Designing a minibinder against a Tanacetum cinerariifolium RNA-directed DNA polymerase

The target is an RNA-directed DNA polymerase from Tanacetum cinerariifolium, or possibly one domain of it.

Target sequence: MQTQTSNTLHNAIMEAGGKDRPPMLAPGNYVQWRSRIKRYIDTKPNHERIHYYLKNPPYKFTWADKEVPISEGSSVTTTETYMENYKNVSQDIRDQLNAEAEAVQIILTGIDNDIYSIVDACPNACEMWKAIERLKQGESINVQDLETNLY

Starting binder sequence: QRLELRPEVEDGGRSKEARQALLNARRYFRQFEIADDDAPSEFVGPVYSPELGRIGFLEAIVEEDGVRATIVDEDDEELAVFTFTTEEVFSRR

Here is the predicted structure of the unmutated complex.
Amino acid sequence: MQTQTSNTLHNAIMEAGGKDRPPMLAPGNYVQWRSRIKRYIDTKPNHERIHYYLKNPPYKFTWADKEVPISEGSSVTTTETYMENYKNVSQDIRDQLNAEAEAVQIILTGIDNDIYSIVDACPNACEMWKAIERLKQGESINVQDLETNLY
Amino acid sequence: QRLELRPEVEDGGRSKEARQALLNARRYFRQFEIADDDAPSEFVGPVYSPELGRIGFLEAIVEEDGVRATIVDEDDEELAVFTFTTEEVFSRR
């Protein structure tokens, strides 16, 4: 039995209480859910970037070069190739990555376990968003027949 | 303080936080299409909690026996630590 699983992170979430949560996708409610998600995003300071990353892939890390001293303290350098990551890119790139991470978590919080396996293979929020749309189009054909005036 | 898997989410024995960490680790490594010979042994990326309205960080390190994924806050305090198999993270399904 686990008695202290995720205490620090879980406790931080519980202590926050009262914060707005993204809407949950319910059966037959994709069109409404999509609209509510977009309105939820609109409450965020960085909403324009979050909307952008529902439609566009994020910044893609690449190999970069840096000059490093050939020995500690040397003024003579050599070029070393490194892979970019969150800690070694500019703040502007970090802001882009933060907005995409927020988009991902908004989507993940809004779906339940049976949809997780569909988005699990997706590399970014944009692909997750499209995958959910494609999944629900099979359902929405019938829903659209019943809810033609909902937007 | 290190985290253990929660018993109420035993999908294979994983808590919601562990499952999300695995998903983020998988999508980060897959998203960048890094070939095996170019694959980094470490990835750091943001993790956002809508409930908390803040960014933490996922640090994923490829080790001999698997992938160690750590969630840290802005002060580098460890919030959670998870271990996944290399296959779980890099599987193409």
């Amino acid at each position: 039995m686990q008695t202290q699983t995720s205490n620090t992170l879980h406790n931080a979430i519980m202590e926050a209480g009262g914060k707005d949560r993204p809407p949950m996708l319910a059966p037959g409610n994709y069109v409404q859910w999509r609209s509510r998600i977009k309105r939820y995003i609109d409450t965020k300071p960085n909403h324009e970037r979050i909307h952008y990353y529902l439609k566009n892939p994020p910044y893609k890390f690449t190999w970069a070069d840096k000059e490093v001293p050939i020995s500690e303290g040397s003024s003579v350098t050599t070029t070393e190739t490194y892979m970019e990551n969150y800690k070694n890119v500019s703040q502007d790139i970090r802001d882009q990555l933060n907005a995409e991470a927020e988009a991902v978590q908004i989507i993940l919080t809004g779906i339940d376990n049976d949809i997780y396996s569909i988005v699990d293979a997706c590399p970014n929020a944009c692909e997750m968003w499209k995958a959910i749309e494609r999944l629900k189009q099979g359902e929405s054909i019938n829903v659209q027949d019943l809810e033609t005036n909902l937007y | 303080q290190r985290l253990e898997l929660r018993p109420e989410v035993e999908d294979g024995g994983r808590s919601k936080e562990a499952r999300q960490a695995l998903l983020n680790a998988r999508r980060y490594f897959r998203q960048f299409e890094i070939a095996d010979d170019d694959a980094p042994s470490e990835f750091v990326g943001p993790v956002y909690s809508p409930e908390l309205g803040r960014i933490g960080f996922l640090e994923a390190i490829v080790e001999e026996d698997g992938v160690r994924a750590t969630i840290v806050d802005e002060d580098d305090e460890e919030l959670a630590v998870f271990t996944f198999t290399t296959e779980e993270v890099f599987s193409r399904r």

All structures and effects described here are computed predictions, with no experimental confirmation.

Step 1 makes the binder changes Y48->M/E74->Q, and the model says they leave the interface about as strong as before. On the binder's first strand, Y48 hydrogen bonds to target E102 and lies against Q105. Methionine gives up that bond and, in a shifted pose, rests on target N98, A101 and E102, apparently an even trade. Binder position 74 has no lasting contact either way. The starting design remains the reference, the best so far.

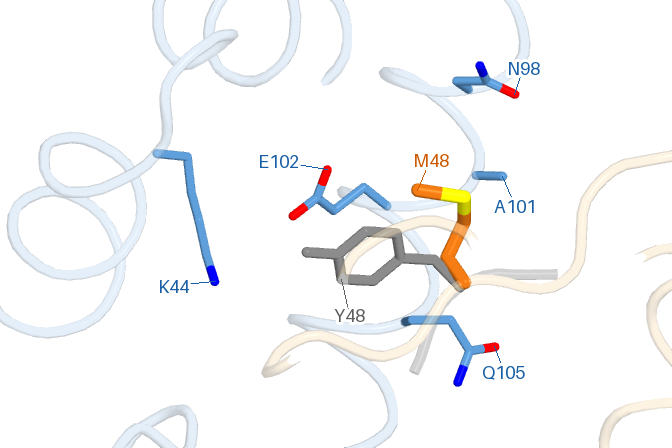
Y48->M near target N98, A101, E102 and Q105, with the old side chain gray, the new one orange and target residues blue. In every panel, a dashed line is a polar contact in that particular model; the text follows the consensus of the predictions, so the two can differ.

If the binder takes on I34->E/G45->I/Y48->M in step 2, its predicted engagement with the target is enhanced. M48 sits as in step 1, and neither E34 nor I45 keeps steady contact with the target. The pose moves, bringing binder Y28 against target F61 and adding backbone hydrogen bonds from binder Q20 and Q31 to target Y116 and K60, while P46 and I55 lose some packing. Since Y48->M brought no gain earlier, one or both of the other changes may help indirectly. All three enter the reference.

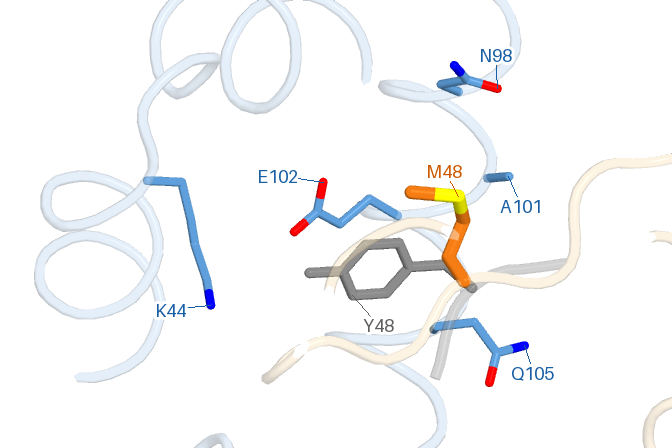
Y48->M in step 2, with target K44, N98, A101, E102 and Q105.

Looking at R14->A/E17->W/L79->M in step 3, the computed verdict on binding is unfavorable. On the binder's second helix, E17 touches target L9 and hydrogen bonds to H10, whereas tryptophan leans on target I13. Binder M79 keeps the leucine's partners, and position 14 stays marginal. The pose shifts and binder R19 and Q20 lose hydrogen bonds to target N113 and Y116, perhaps because the bulky ring displaces the helix. The changes are dropped.

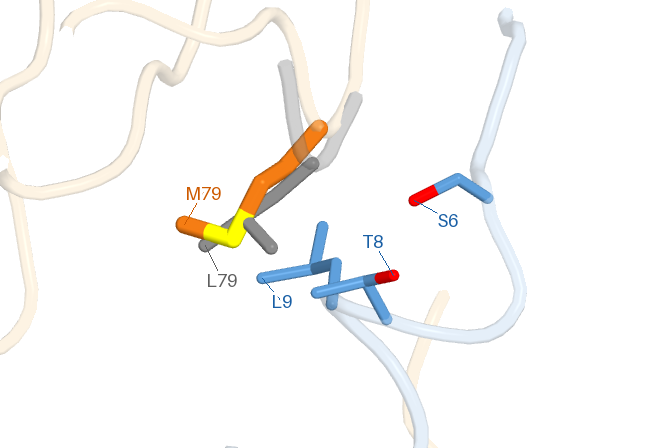
L79->M beside target S6, T8 and L9.

Step 4 adds R14->Q/P50->F/I71->V, which is expected to make binding much weaker. Binder loop residue P50 nestles among target P22, Y40, Q105 and I106, with backbone hydrogen bonds to Y40 and K44. Phenylalanine loses both bonds and the Y40 contact, and binder positions 17 and 71 come off target L9. Proline's rigidity may shape this loop, though the step does not isolate it. The reference stands.

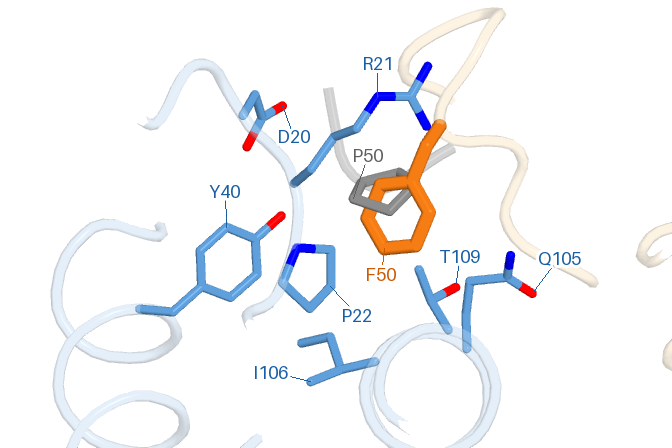
P50->F near target P22, Y40, Q105 and I106, with the old binder laid onto the new pose.

Following L23->F/I71->V in step 5, modelled binding is enhanced. On the second helix, binder L23 meets target L108, Y116, D120 and M128. Phenylalanine trades Y116 for V104, and its larger ring plausibly fills this mostly hydrophobic patch better. Binder V71 still touches target L9, while binder S49 and I55 gain contacts with target I13 and A12. The credit cannot be split, and both changes join the reference.

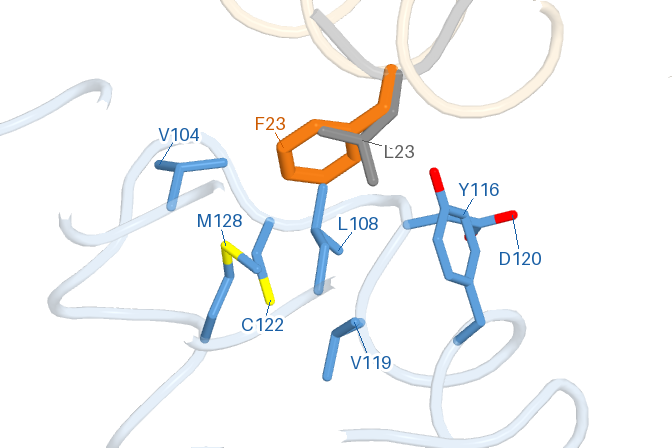
L23->F among target V104, L108, Y116, D120 and M128.

Given R6->E/P40->F/M48->H in step 6, the variant is expected to fall far short of the reference. Binder M48 spans target A101, E102 and Q105, but the more polar, less flexible histidine reaches only E102. Binder F40 adds target W63 to the existing M83 contact, yet the pose moves and binder F43 and V44 lose their packing against target F61 and Y86. Position 6 makes no steady contact, so the other two changes are likelier causes. None is kept.

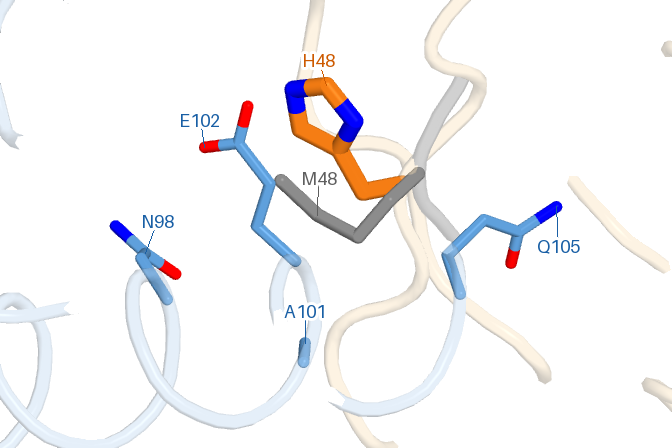
M48->H with target N98, A101, E102 and Q105.

For step 7, the model says P46->V/V81->H greatly weakens the interface. On the first strand, binder P46 sits against target Y86, N98 and A101. Valine loses N98, and nearby binder F43 and V44 again lose their packing, suggesting that proline helps seat the strand. Binder H81 picks up target T3 and T5, but the new contacts evidently do not compensate. The reference is unchanged.

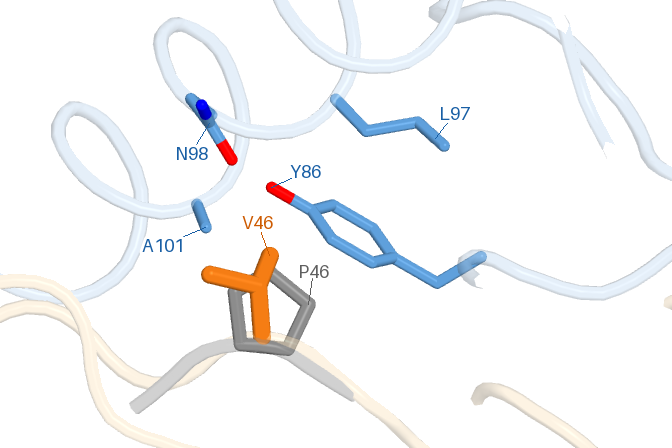
P46->V against target Y86, L97, N98 and A101.

If the binder takes on L3->Y/Q20->M/P46->A in step 8, its engagement is predicted to be impaired. Binder Q20 hydrogen bonds to target Q105 and Y116, whereas methionine only grazes the surface. The small A46 retains target Y86 alone, and binder M48 slips off target Q105. Position 3 has no steady contact. The thinner packing fits a preference for proline at 46, although Q20->M may contribute. These changes are discarded.

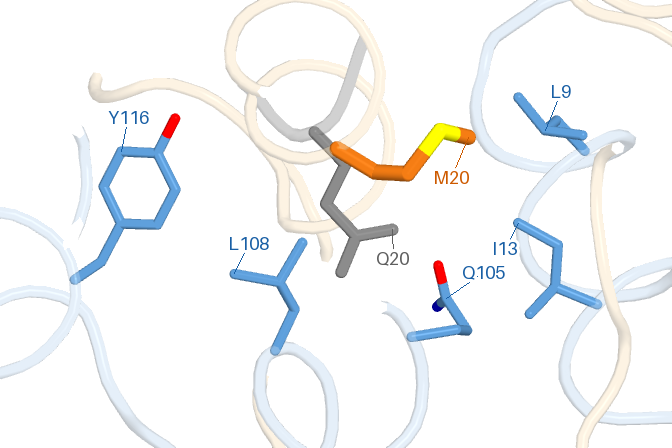
Q20->M near target L9, I13, Q105, L108 and Y116.

For F32->L/E51->D/F82->L in step 9, the predicted verdict is strongly unfavorable. Binder F32 and F82 rest on target M83 and L9 respectively, and the smaller leucines lose most or all of that contact. In the binder loop, D51 touches target G17 and sits close to the like charge of target D20. Lost hydrophobic packing and repulsion could both matter. The reference stays.

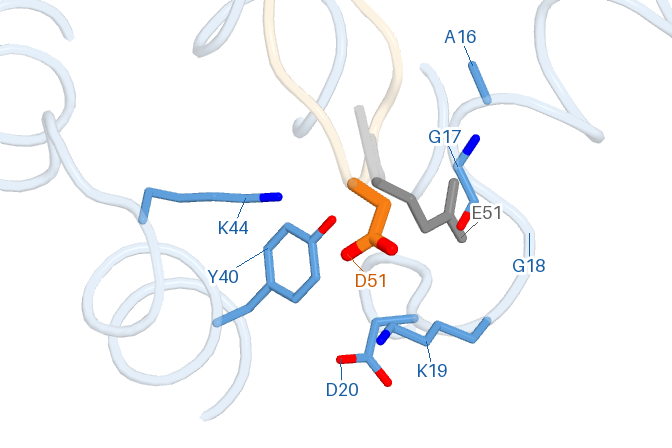
E51->D beside target A16, G17, K19 and D20.

Adding R27->Q/M48->Y/R54->T in step 10 should, by prediction, make binding far weaker. Binder R27 forms a salt bridge with target E100, which neutral glutamine reduces to a hydrogen bond. The short T54 loses the arginine's hydrogen bond to target Y86, and binder Y48 touches only target Q105. Tyrosine and methionine looked comparable in step 1, which points tentatively to the lost arginines. Nothing is carried forward.

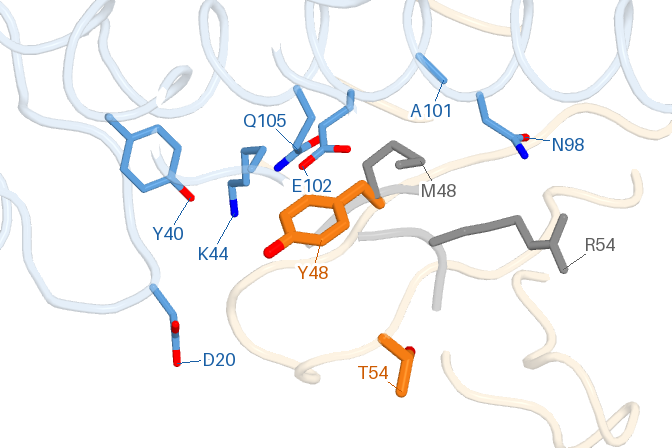
M48->Y/R54->T with target N98, A101, E102 and Q105.

Following Q20->T/G56->L/F57->V in step 11, computed binding is enhanced. Binder T20 gives up the glutamine's hydrogen bonds and only brushes target Q105 and L108. On the second strand, V57 keeps the contact with target Y86, and L56 has no steady partner. In the shifted pose, binder R27, Q31 and V44 gain contacts with target P123, K60 and N85, while binder E17 leaves target H10. These mixed exchanges do not clearly explain the gain. All three changes enter the reference.

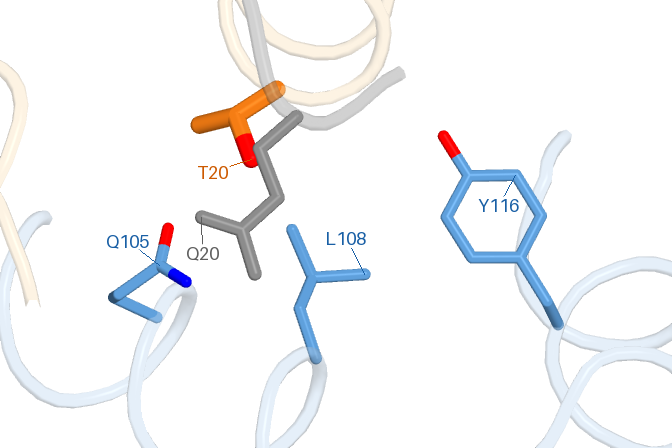
Q20->T near target Q105, L108 and Y116.

Given R26->N/R27->E/R93->Q in step 12, the variant is expected to bind far less well than the reference. Binder R26 and R93 both form salt bridges with target D120, and binder R27 pairs with target E100. The changes remove all three positive charges and put an acid where E100 would probably repel it. The variant cannot be placed reliably on the target, so this reading rests on the old contacts. The arginines stay.

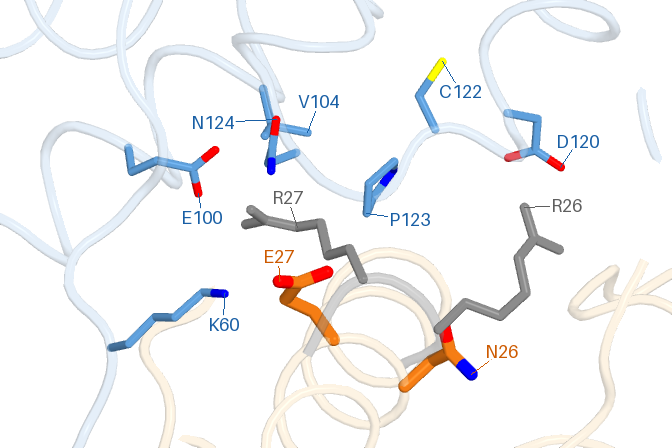
R26->N/R27->E with target E100, D120 and P123.

In step 13, the model says Q31->E/D38->N leaves the interface about as strong as it was. Binder E31 adds a salt bridge to target K60, possibly offset by the cost of drawing charged groups out of water. Binder position 38 bonds to target W63 through the backbone with either side chain. The reference is retained.

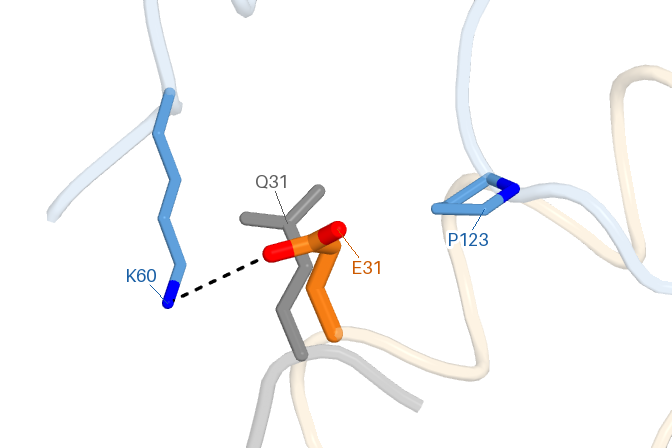
Q31->E beside target K60 and P123.

If the binder takes on F23->T/P46->L/I55->L in step 14, its predicted engagement is severely impaired. In the reference, F23 fills the patch around target V104, L108, Y116, V119 and M128, binder P46 meets target Y86, L97 and A101, and binder I55 touches target N98. Small, polar threonine probably suits the patch poorly, and every earlier replacement of P46 also accompanied a decline. No reliable pose emerges to separate these explanations, and the changes are dropped.

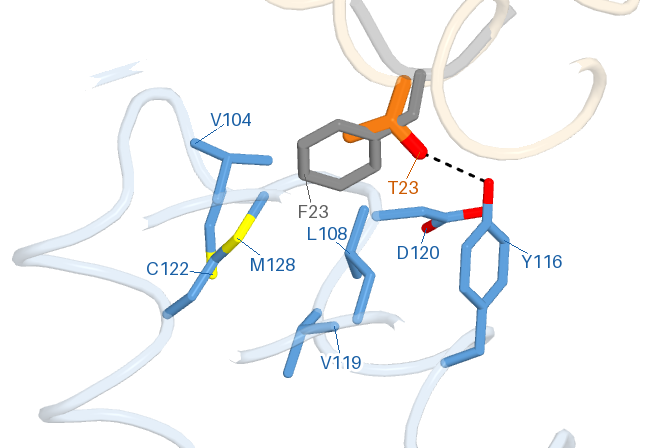
F23->T among target V104, L108, Y116, V119 and M128.

Looking at F23->M/E51->D in step 15, the modelled verdict is neutral. Binder M23 loses target V104 and V119 but holds L108, Y116, D120 and M128, suggesting that a long hydrophobic side chain can stand in for the ring. Binder T20 gains a hydrogen bond to target Q105. Unlike in step 9, neither acid at binder position 51 makes steady contact. The reference does not change.

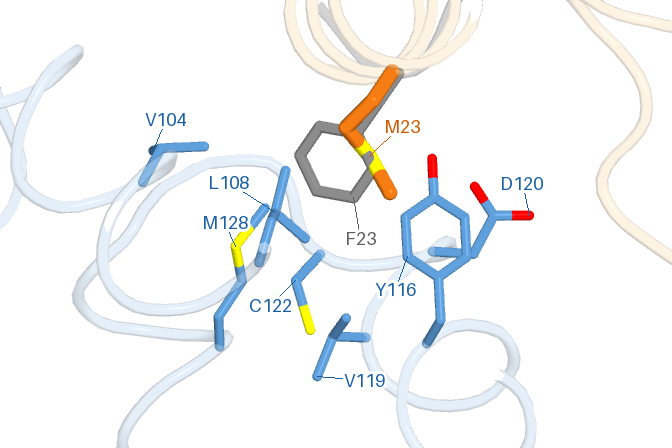
F23->M among target L108, Y116, D120 and M128.

The best design is the reference from step 11, which carries Q20->T/L23->F/I34->E/G45->I/Y48->M/G56->L/F57->V/I71->V and is predicted to bind far better than the start, with a confidently modelled interface.

Final binder sequence: QRLELRPEVEDGGRSKEARTALFNARRYFRQFEEADDDAPSEFVIPVMSPELGRILVLEAIVEEDGVRATVVDEDDEELAVFTFTTEEVFSRR

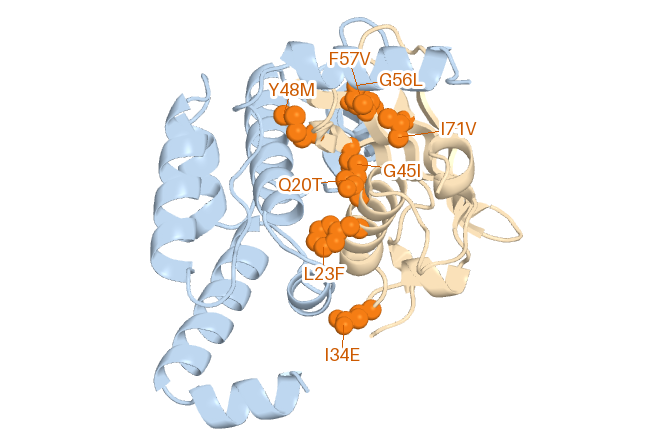
The final complex, with the target pale blue, the binder pale orange and side chains that differ from the start as orange spheres.

The predictions favor a binder that holds this target mainly through its second helix and first strand. On the helix, they favor a large hydrophobic residue at 23, phenylalanine or methionine, against target L108, Y116 and M128. Around it, binder arginines at 26, 27 and 93 pair with target D120 and E100, and R19 hydrogen bonds to target N113. On the strand, they favor F43 against target F61, a backbone pairing of V44 with target Y86, proline at 46 and methionine at 48, with proline at 50 in the following loop.

Because the changes came in groups, the cautions are inferences. The predictions argue against stripping the arginines, placing a small polar residue at 23 or histidine at 48, replacing P46 or P50, and shrinking F32 and F82. An added salt bridge or hydrogen bond does not by itself ensure better predicted binding.